A glutamate juts from a loop of the target, a Chaperone DnaJ C-terminal domain-containing protein, and both chains of an antibody Fv gather around it. All structures and outcomes here are computed predictions, untested by experiment.

The target: MKFQAKVHTPMYDHNDKKYIRLVIPENCVQIIQRMHINKTHLIQNERVDNPLDGHILTVKVPFRYRRVMCEVRGRPMQSLIKDDEVEVTADFKGVWNVGGYSGYSWVLLSASCNS

The starting Fv: VH: EVQLVESGGGLVQPGGSLRLSCAASGFTISDYKMNWVRQAPGKGLEWVGEIISLNKLTTTHYAESVKGRFTISRDDSKNSLYLQMNSLKTEDTAVYYCARWGGVKPRKTRGPPEPNPWGQGTTVTVSS VL: DIVMTQTPLSLSVTPGQPASISCKSSQSLVNDLGSFGLNWVLQKPGQSPQRLIYEASNRFSGVPDRFSGSGSGTDFTLKISRVEAEDVGVYYCMQGLIPKTFGQGTKLEIK

Predicted complex (target, then binder):
């Protein structure tokens, strides 16, 4: 899924993984809502970690060997701050169920970070 | 303070219809998966169906034994869950419970979740 | 439908002694999602059911730690380390895949 976004929360650490939170267009919100609802039968645990909060999508940034492992054009992901504009391609990996939580997984495939 | 209260049970003839209600208090029902479970006299528990909302979209799932005859709905303004039962059969005779399942939004607390409430149940008797 | 088989169907225990209830599913509850949808439910005499355990081994808040769940795949166990009088009732295992299904129940009584 490819879209224009605005950085809500710069790249950060959580549970030894990297994430970024993006303000996304309304049409993308509606598409993602449908993708999520079509997978609710796979939610097994008592708490849902929903990466979509209003217009804000939390996306996992592939990170290994101290670097971003997906294709990044322009500025480095590490240089992005709130309100910076970025074009991203994100992939919906589906539902996960771990440690009493269930959730939806979105992973960054590529980013174009304009300067 | 978290509570579910079922109502609308009664005696109906086979082929009849009945609507059960479940009033929730102390929590917002759209934040949780909500279920109907029934128990025939002297028998074990049987899942009837569930309703889930995520980001203003809603979906339902049903046991095969009730699919096409029963419809689960919700009224968020009344914080209430409903079970519309049509084409009732004698085997639908049971106590019907509404039950809260897992939440669909992250909770602020990080400890173990609270025990999810079940209502006291409402009795449906399908008999000539 | 996934069939859940409980053993024993009835259990009589001296207070303070351990109890163990087995639950076996007709299909593995581990799938591409890597999780178990197995729950343990207690219905005390004259009361509504309540869930004790979710995801095979996790206790809900307020459930005493003498209750423990274990198992994976098709084989699951609920253990009570020291049975108390308040533990009497019928215990059901329940799998959370659609359609959700319960075991037959195990009645726990005090000797």
């Amino acid at each position: 899924m490819k879209f224009q976004a605005k950085v809500h929360t710069p790249m950060y650490d959580h549970n030894d993984k990297k994430y970024i939170r993006l303000v996304i267009p309304e049409n993308c919100v509606q598409i993602i809502q449908r993708m999520h609802i079509n997978k609710t039968h796979l939610i097994q645990n008592e708490r849902v970690d929903n990466p979509l909060d209003g217009h804000i999508l939390t996306v996992k940034v592939p990170f290994r060997y101290r670097r971003v492992m997906c294709e990044v054009r322009g500025r480095p992901m590490q240089s992005l701050i709130k309100d910076d504009e970025v074009e991203v391609t994100a992939d919906f990996k589906g539902v996960w169920n771990v440690g009493g939580y269930s959730g939806y997984s979105w992973v960054l495939l590529s980013a174009s970070c304009n300067s | 303070e978290v509570q579910l209260v079922e109502s609308g049970g009664g005696l109906v003839q086979p082929g009849g219809s009945l609507r059960l209600s479940c009033a929730a208090s102390g929590f917002t029902i759209s934040d949780y998966k909500m279920n109907w479970v029934r128990q025939a006299p002297g028998k074990g528990l049987e899942w009837v169906g569930e309703i889930i909302s995520l980001n203003k979209l809603t979906t339902t799932h049903y046991a095969e034994s009730v699919k096409g005859r029963f419809t689960i709905s919700r009224d968020d303004s009344k914080n209430s869950l409903y079970l519309q039962m049509n084409s009732l059969k004698t085997e639908d005779t049971a106590v019907y419970y509404c039950a809260r399942w897992g939440g669909v939004k992250p909770r602020k607390t990080r400890g173990p979740p609270e025990p999810n409430p079940w209502g006291q149940g409402t009795t449906v008797t399908v008999s000539s | 439908d996934i069939v859940m088989t409980q053993t024993p169907l009835s259990l009589s225990v001296t207070p303070g002694q351990p109890a163990s209830i087995s639950c076996k599913s007709s299909q593995s509850l581990v799938n591409d999602l890597g999780s178990f949808g197995l729950n343990w439910v207690l219905q005390k005499p004259g009361q509504s059911p309540q869930r004790l355990i979710y995801e095979a081994s996790n206790r809900f808040s307020g459930v005493p730690d003498r209750f423990s769940g274990s198992g994976s795949g098709t084989d699951f166990t609920l253990k009570i380390s020291r049975v108390e009088a308040e533990d009497v009732g019928v215990y059901y295992c329940m799998q959370g895949l659609i359609p959700k299904t319960f075991g037959q129940g195990t009645k726990l009584e005090i000797k």

With residues numbered sequentially along each chain, that glutamate is target Glu46. It forms a salt bridge with light-chain Arg51 and hydrogen bonds with CDR-H3. Nearby, CDR-H2 lies against a target helix bearing Gln33, Ile37 and Thr40. This design is our first incumbent, the best so far, on which the next variant is built.

What happens with light-chain Gly37→Leu, in CDR-L1? The variant scores far below the incumbent. Glycine only grazes target Gln44, and with leucine the complex cannot be placed reliably. A branched, purely nonpolar side chain may suit this polar neighbor poorly.

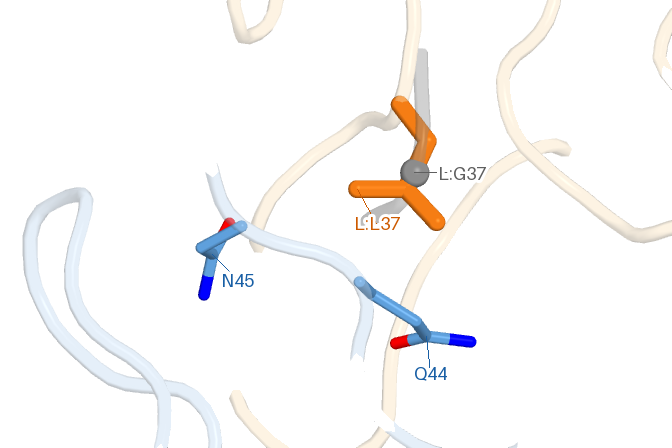
Light-chain Gly37→Leu beside target Gln44 and Asn45, with the old side chain gray, the new one orange and target residues blue. In every panel, a dashed line is a polar contact in that particular model; the discussion ignores those that don't recur across predictions.

How much does one extra methylene matter in heavy-chain Asn116→Gln? The mutation is predicted to impair binding. This CDR-H3 asparagine hydrogen-bonds to target Glu46. Glutamine offers the same amide but may overshoot, though its pose is too uncertain to tell.

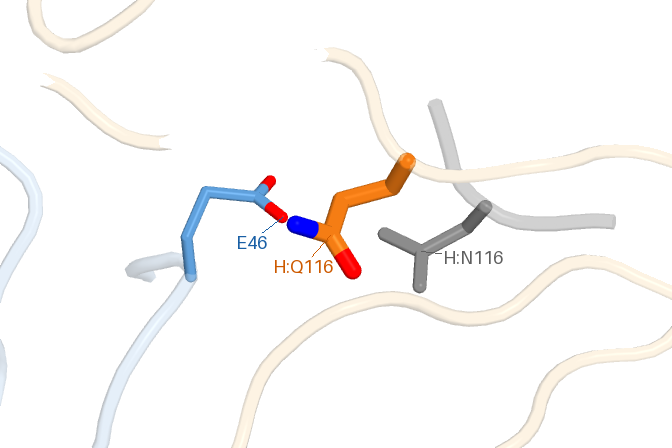
Heavy-chain Asn116→Gln with target Glu46.

And heavy-chain Lys33→Phe, in CDR-H1? It is computed to be unfavorable. Lysine brushes target Ile43, Gln44 and Asn45, whereas phenylalanine yields no dependable pose. A flexible amine plausibly suits this loop better than a ring that cannot donate hydrogen bonds.

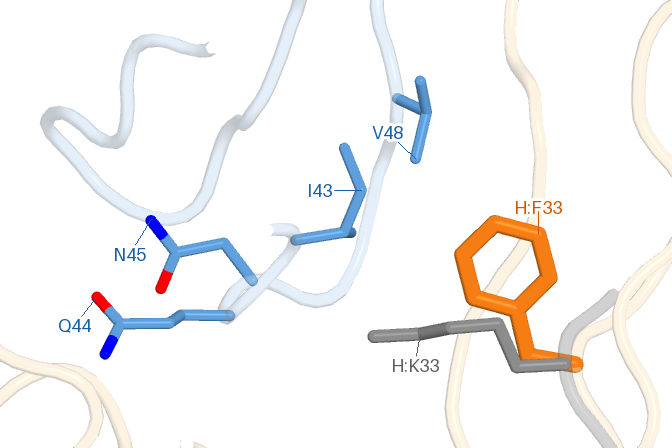
Heavy-chain Lys33→Phe near target Ile43, Gln44, Asn45 and Val48.

What if CDR-H3 sheds a charge through heavy-chain Arg110→Gly? The mutation is predicted to be harmless, scoring about level, and the incumbent stays. Both residues merely skim target Arg47 and Tyr101, suggesting that the side chain contributes little.

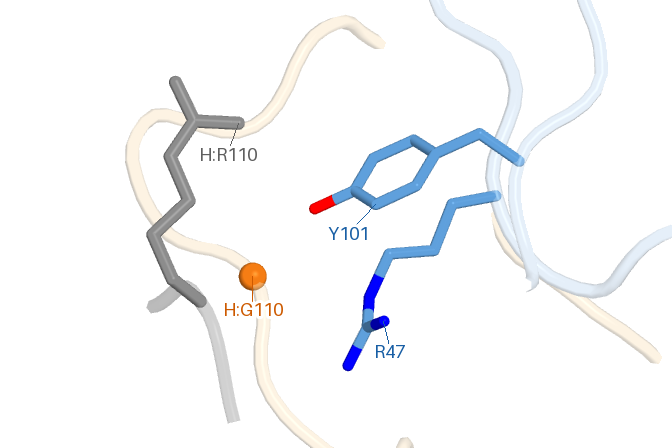
Heavy-chain Arg110→Gly beside target Arg47 and Tyr101.

Back in CDR-L1, what do you expect of light-chain Gly37→Tyr? It scores above the incumbent and replaces it. Tyrosine rests against target Gln44, which glycine hardly reaches, and the pose shifts. Heavy-chain Lys33 gains hydrogen bonds to the backbone of target Thr40 and His41, while heavy-chain Leu54 leaves target Thr40 and Tyr104. Given leucine's result, the flat, polar-tipped ring probably matters more than bulk.

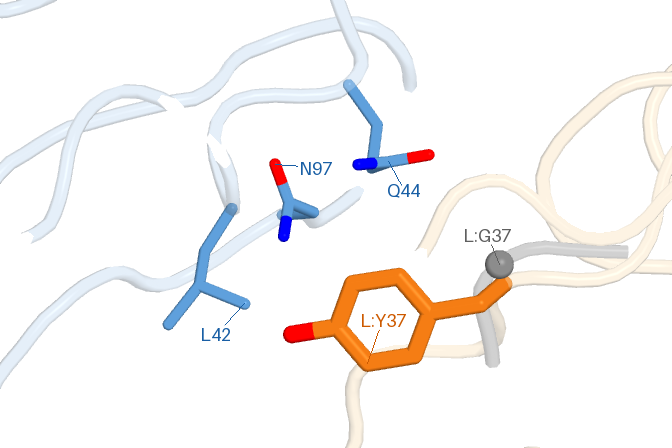
Light-chain Gly37→Tyr with target Leu42, Gln44 and Asn97, the old binder laid onto the new pose.

What about its neighbor, with light-chain Phe36→Ile? This is predicted to improve binding and is carried forward. Phenylalanine has no lasting target contact, but isoleucine's backbone hydrogen-bonds to target Gln44. Light-chain Tyr37 also gains hydrogen bonds to target Asn97 and the backbone of target Leu42, although light-chain Glu55 loses contacts. The mutation may work by resettling the loop.

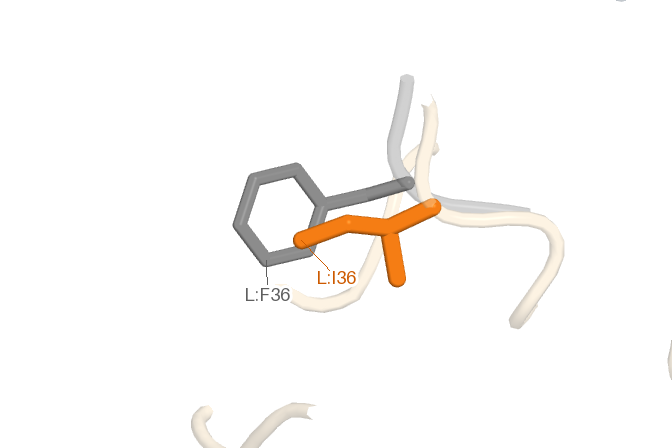
Light-chain Phe36→Ile, with no target residue close enough to draw.

How does heavy-chain Gly103→Arg fare, placing a positive charge in CDR-H3? The predicted effect is negative. Glycine pairs backbone to backbone with target Asn45. Arginine instead leans on target Glu46, and heavy-chain Arg100 loses its salt bridge to that glutamate. The newcomer seems to displace an existing partner.

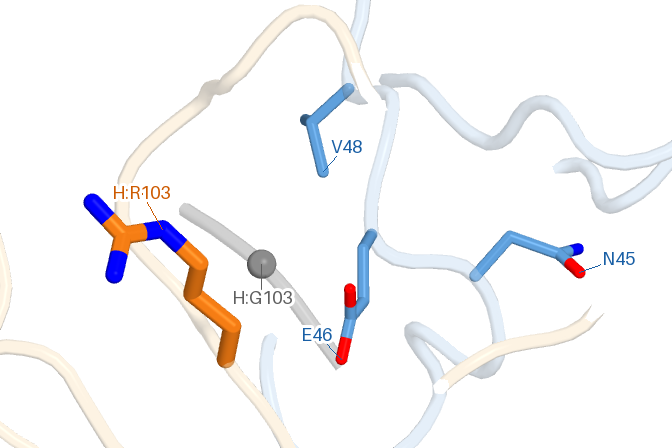
Heavy-chain Gly103→Arg among target Asn45, Glu46 and Val48.

What follows from heavy-chain Thr58→Gly, in CDR-H2? It is computed to be strongly unfavorable. Threonine scarcely meets target Ile37, and glycine has no stable contact. Yet heavy-chain Leu54 loses target His36, and heavy-chain Asn55 and Leu57 lose target Gln33. Threonine may therefore hold the loop in shape against the helix.

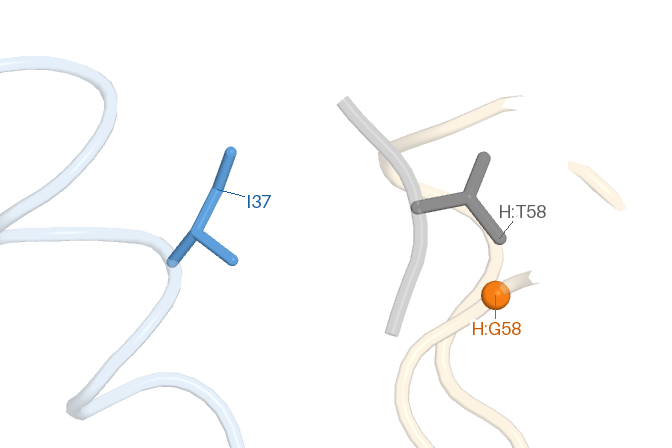
Heavy-chain Thr58→Gly beside target Ile37.

In the same loop, what does heavy-chain Ile52→Val do? Its predicted effect is positive, making it the new incumbent. Isoleucine presses on target Thr40 and His41, while valine only brushes target Ile37 and Thr40. Elsewhere, heavy-chain Lys105 gains a backbone pairing with target Val48, as heavy-chain Arg110 and Pro112 lose hydrogen bonds to target Arg47. Perhaps less bulk lets the Fv seat more comfortably.

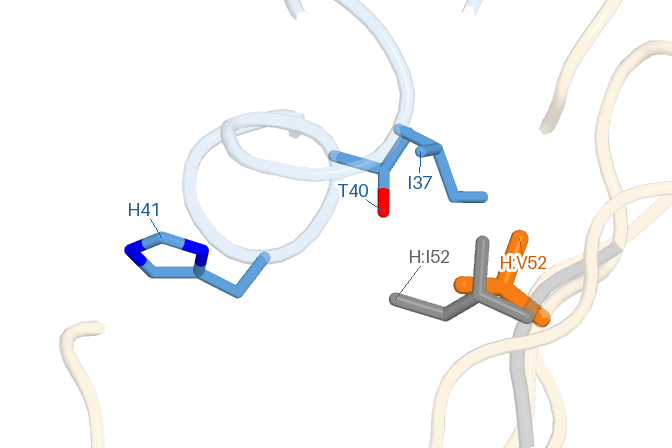
Heavy-chain Ile52→Val with target Ile37, Thr40 and His41.

What comes of swapping a methyl for a hydroxyl with heavy-chain Val104→Thr? The predicted effect is neutral, so valine stays. These similarly shaped residues both make glancing contact with target Val48, and this CDR-H3 position appears to tolerate either.

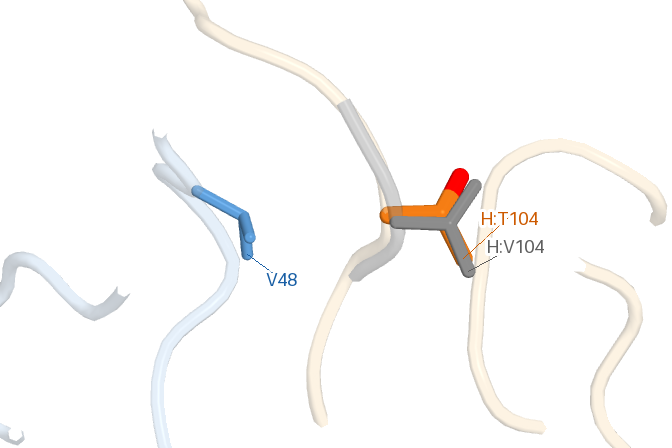
Heavy-chain Val104→Thr beside target Val48.

Where would you rank heavy-chain Pro113→Glu, also in CDR-H3? It scores below the incumbent. Proline lightly touches target Arg47, and glutamate forms a salt bridge with it, but light-chain Glu55 loses target Val98 and Gly99. The new charge pair may not repay those losses or the loss of proline's rigidity.

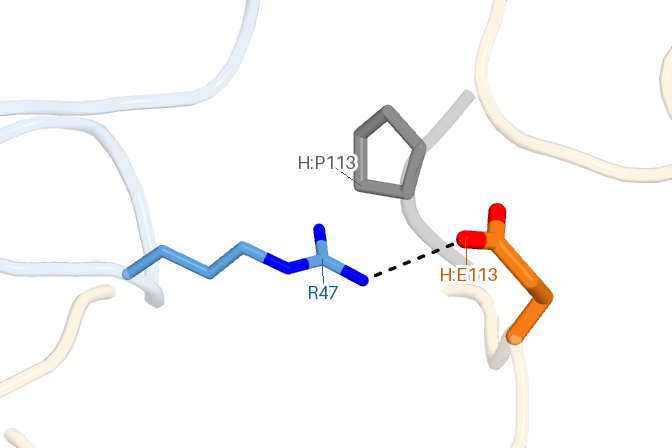
Heavy-chain Pro113→Glu with target Arg47, the old binder laid onto the new pose.

What does a single methyl do in heavy-chain Gly111→Ala? It is predicted to be very harmful. The backbone hydrogen bond to target Arg47 survives, and the small changes elsewhere do not explain so large a drop. CDR-H3 may need a backbone shape here that only glycine adopts easily.

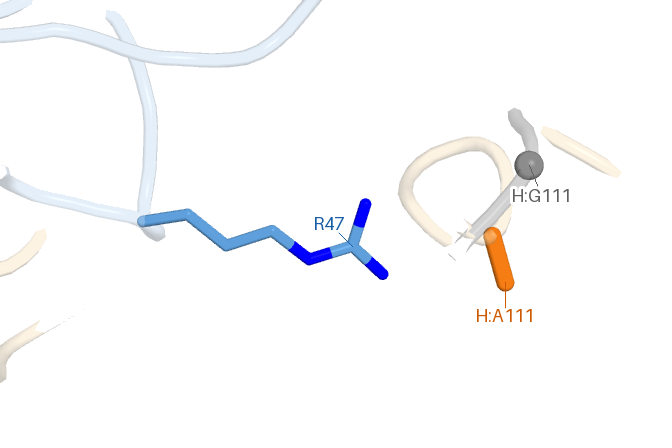
Heavy-chain Gly111→Ala beside target Arg47.

How does CDR-L1 respond to light-chain Tyr37→Arg? The variant scores far below the incumbent. Tyrosine nestles against target Leu42 and Gln44 and hydrogen-bonds to target Asn97 and the Leu42 backbone, whereas arginine gives no trustworthy pose. Length and hydrogen-bond donors apparently cannot substitute for the phenol ring.

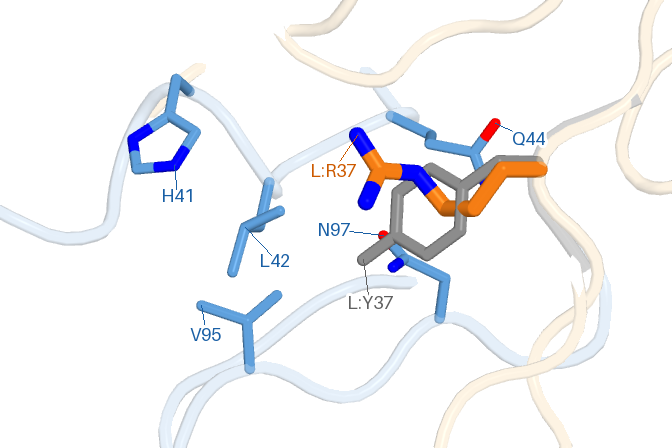
Light-chain Tyr37→Arg with target His41, Leu42, Gln44, Val95 and Asn97, the variant laid onto the earlier design's pose.

And heavy-chain Pro106→Val, in CDR-H3? It is predicted to impair binding. Proline just reaches target Val48, while valine, which has a backbone NH, makes a main-chain hydrogen bond with it. The contacts do not account for the decline, though a looser loop might.

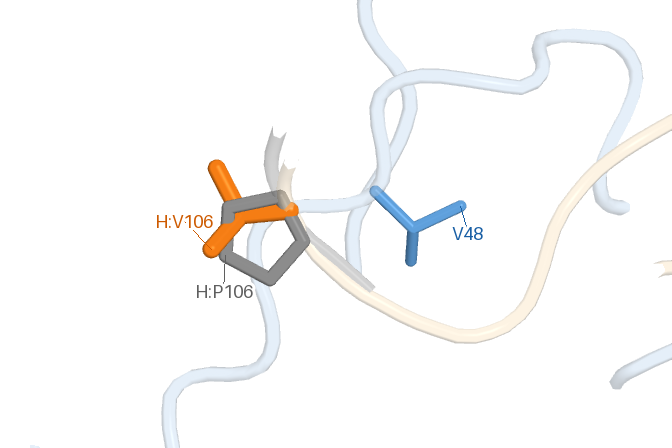
Heavy-chain Pro106→Val beside target Val48.

The best design overall combines light-chain Phe36→Ile/Gly37→Tyr with heavy-chain Ile52→Val. It scores far above the start, and its interface is predicted with moderate confidence.

Its sequence: VH: EVQLVESGGGLVQPGGSLRLSCAASGFTISDYKMNWVRQAPGKGLEWVGEIVSLNKLTTTHYAESVKGRFTISRDDSKNSLYLQMNSLKTEDTAVYYCARWGGVKPRKTRGPPEPNPWGQGTTVTVSS VL: DIVMTQTPLSLSVTPGQPASISCKSSQSLVNDLGSIYLNWVLQKPGQSPQRLIYEASNRFSGVPDRFSGSGSGTDFTLKISRVEAEDVGVYYCMQGLIPKTFGQGTKLEIK

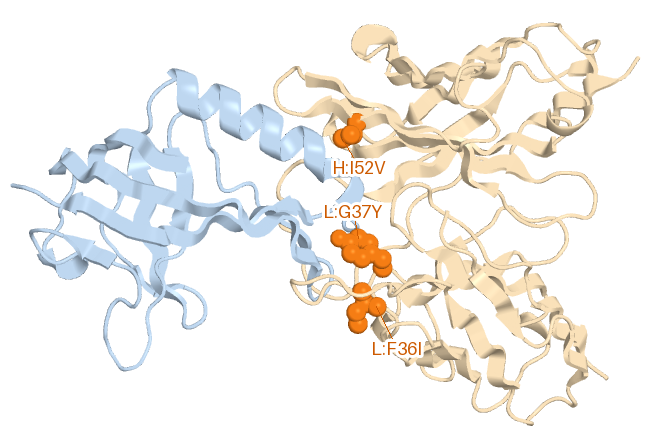
The final complex, with the target pale blue, the binder pale orange and side chains that differ from the start as orange spheres.

So what does this target want? Along its helix, the predictions favor nonpolar packing from heavy-chain Leu54 and Leu57, supported by Thr58 and the smaller Val52 in the same loop, with heavy-chain Lys33 donating hydrogen bonds to the target backbone. Around target Leu42, Gln44 and Asn97, they favor the ring and hydroxyl of light-chain Tyr37, with isoleucine just before it. Along target Asn45 to Val48, they favor backbone hydrogen bonds from heavy-chain Gly103, Lys105 and Gly111, plus a salt bridge from heavy-chain Arg100 to target Glu46.

They disfavor leucine or arginine at light-chain position 37. In the heavy chain, they argue against phenylalanine at position 33, lengthening Asn116, stripping Thr58, adding side chains at Gly103 or Gly111, and replacing Pro106 or Pro113, even in exchange for a new hydrogen bond or salt bridge.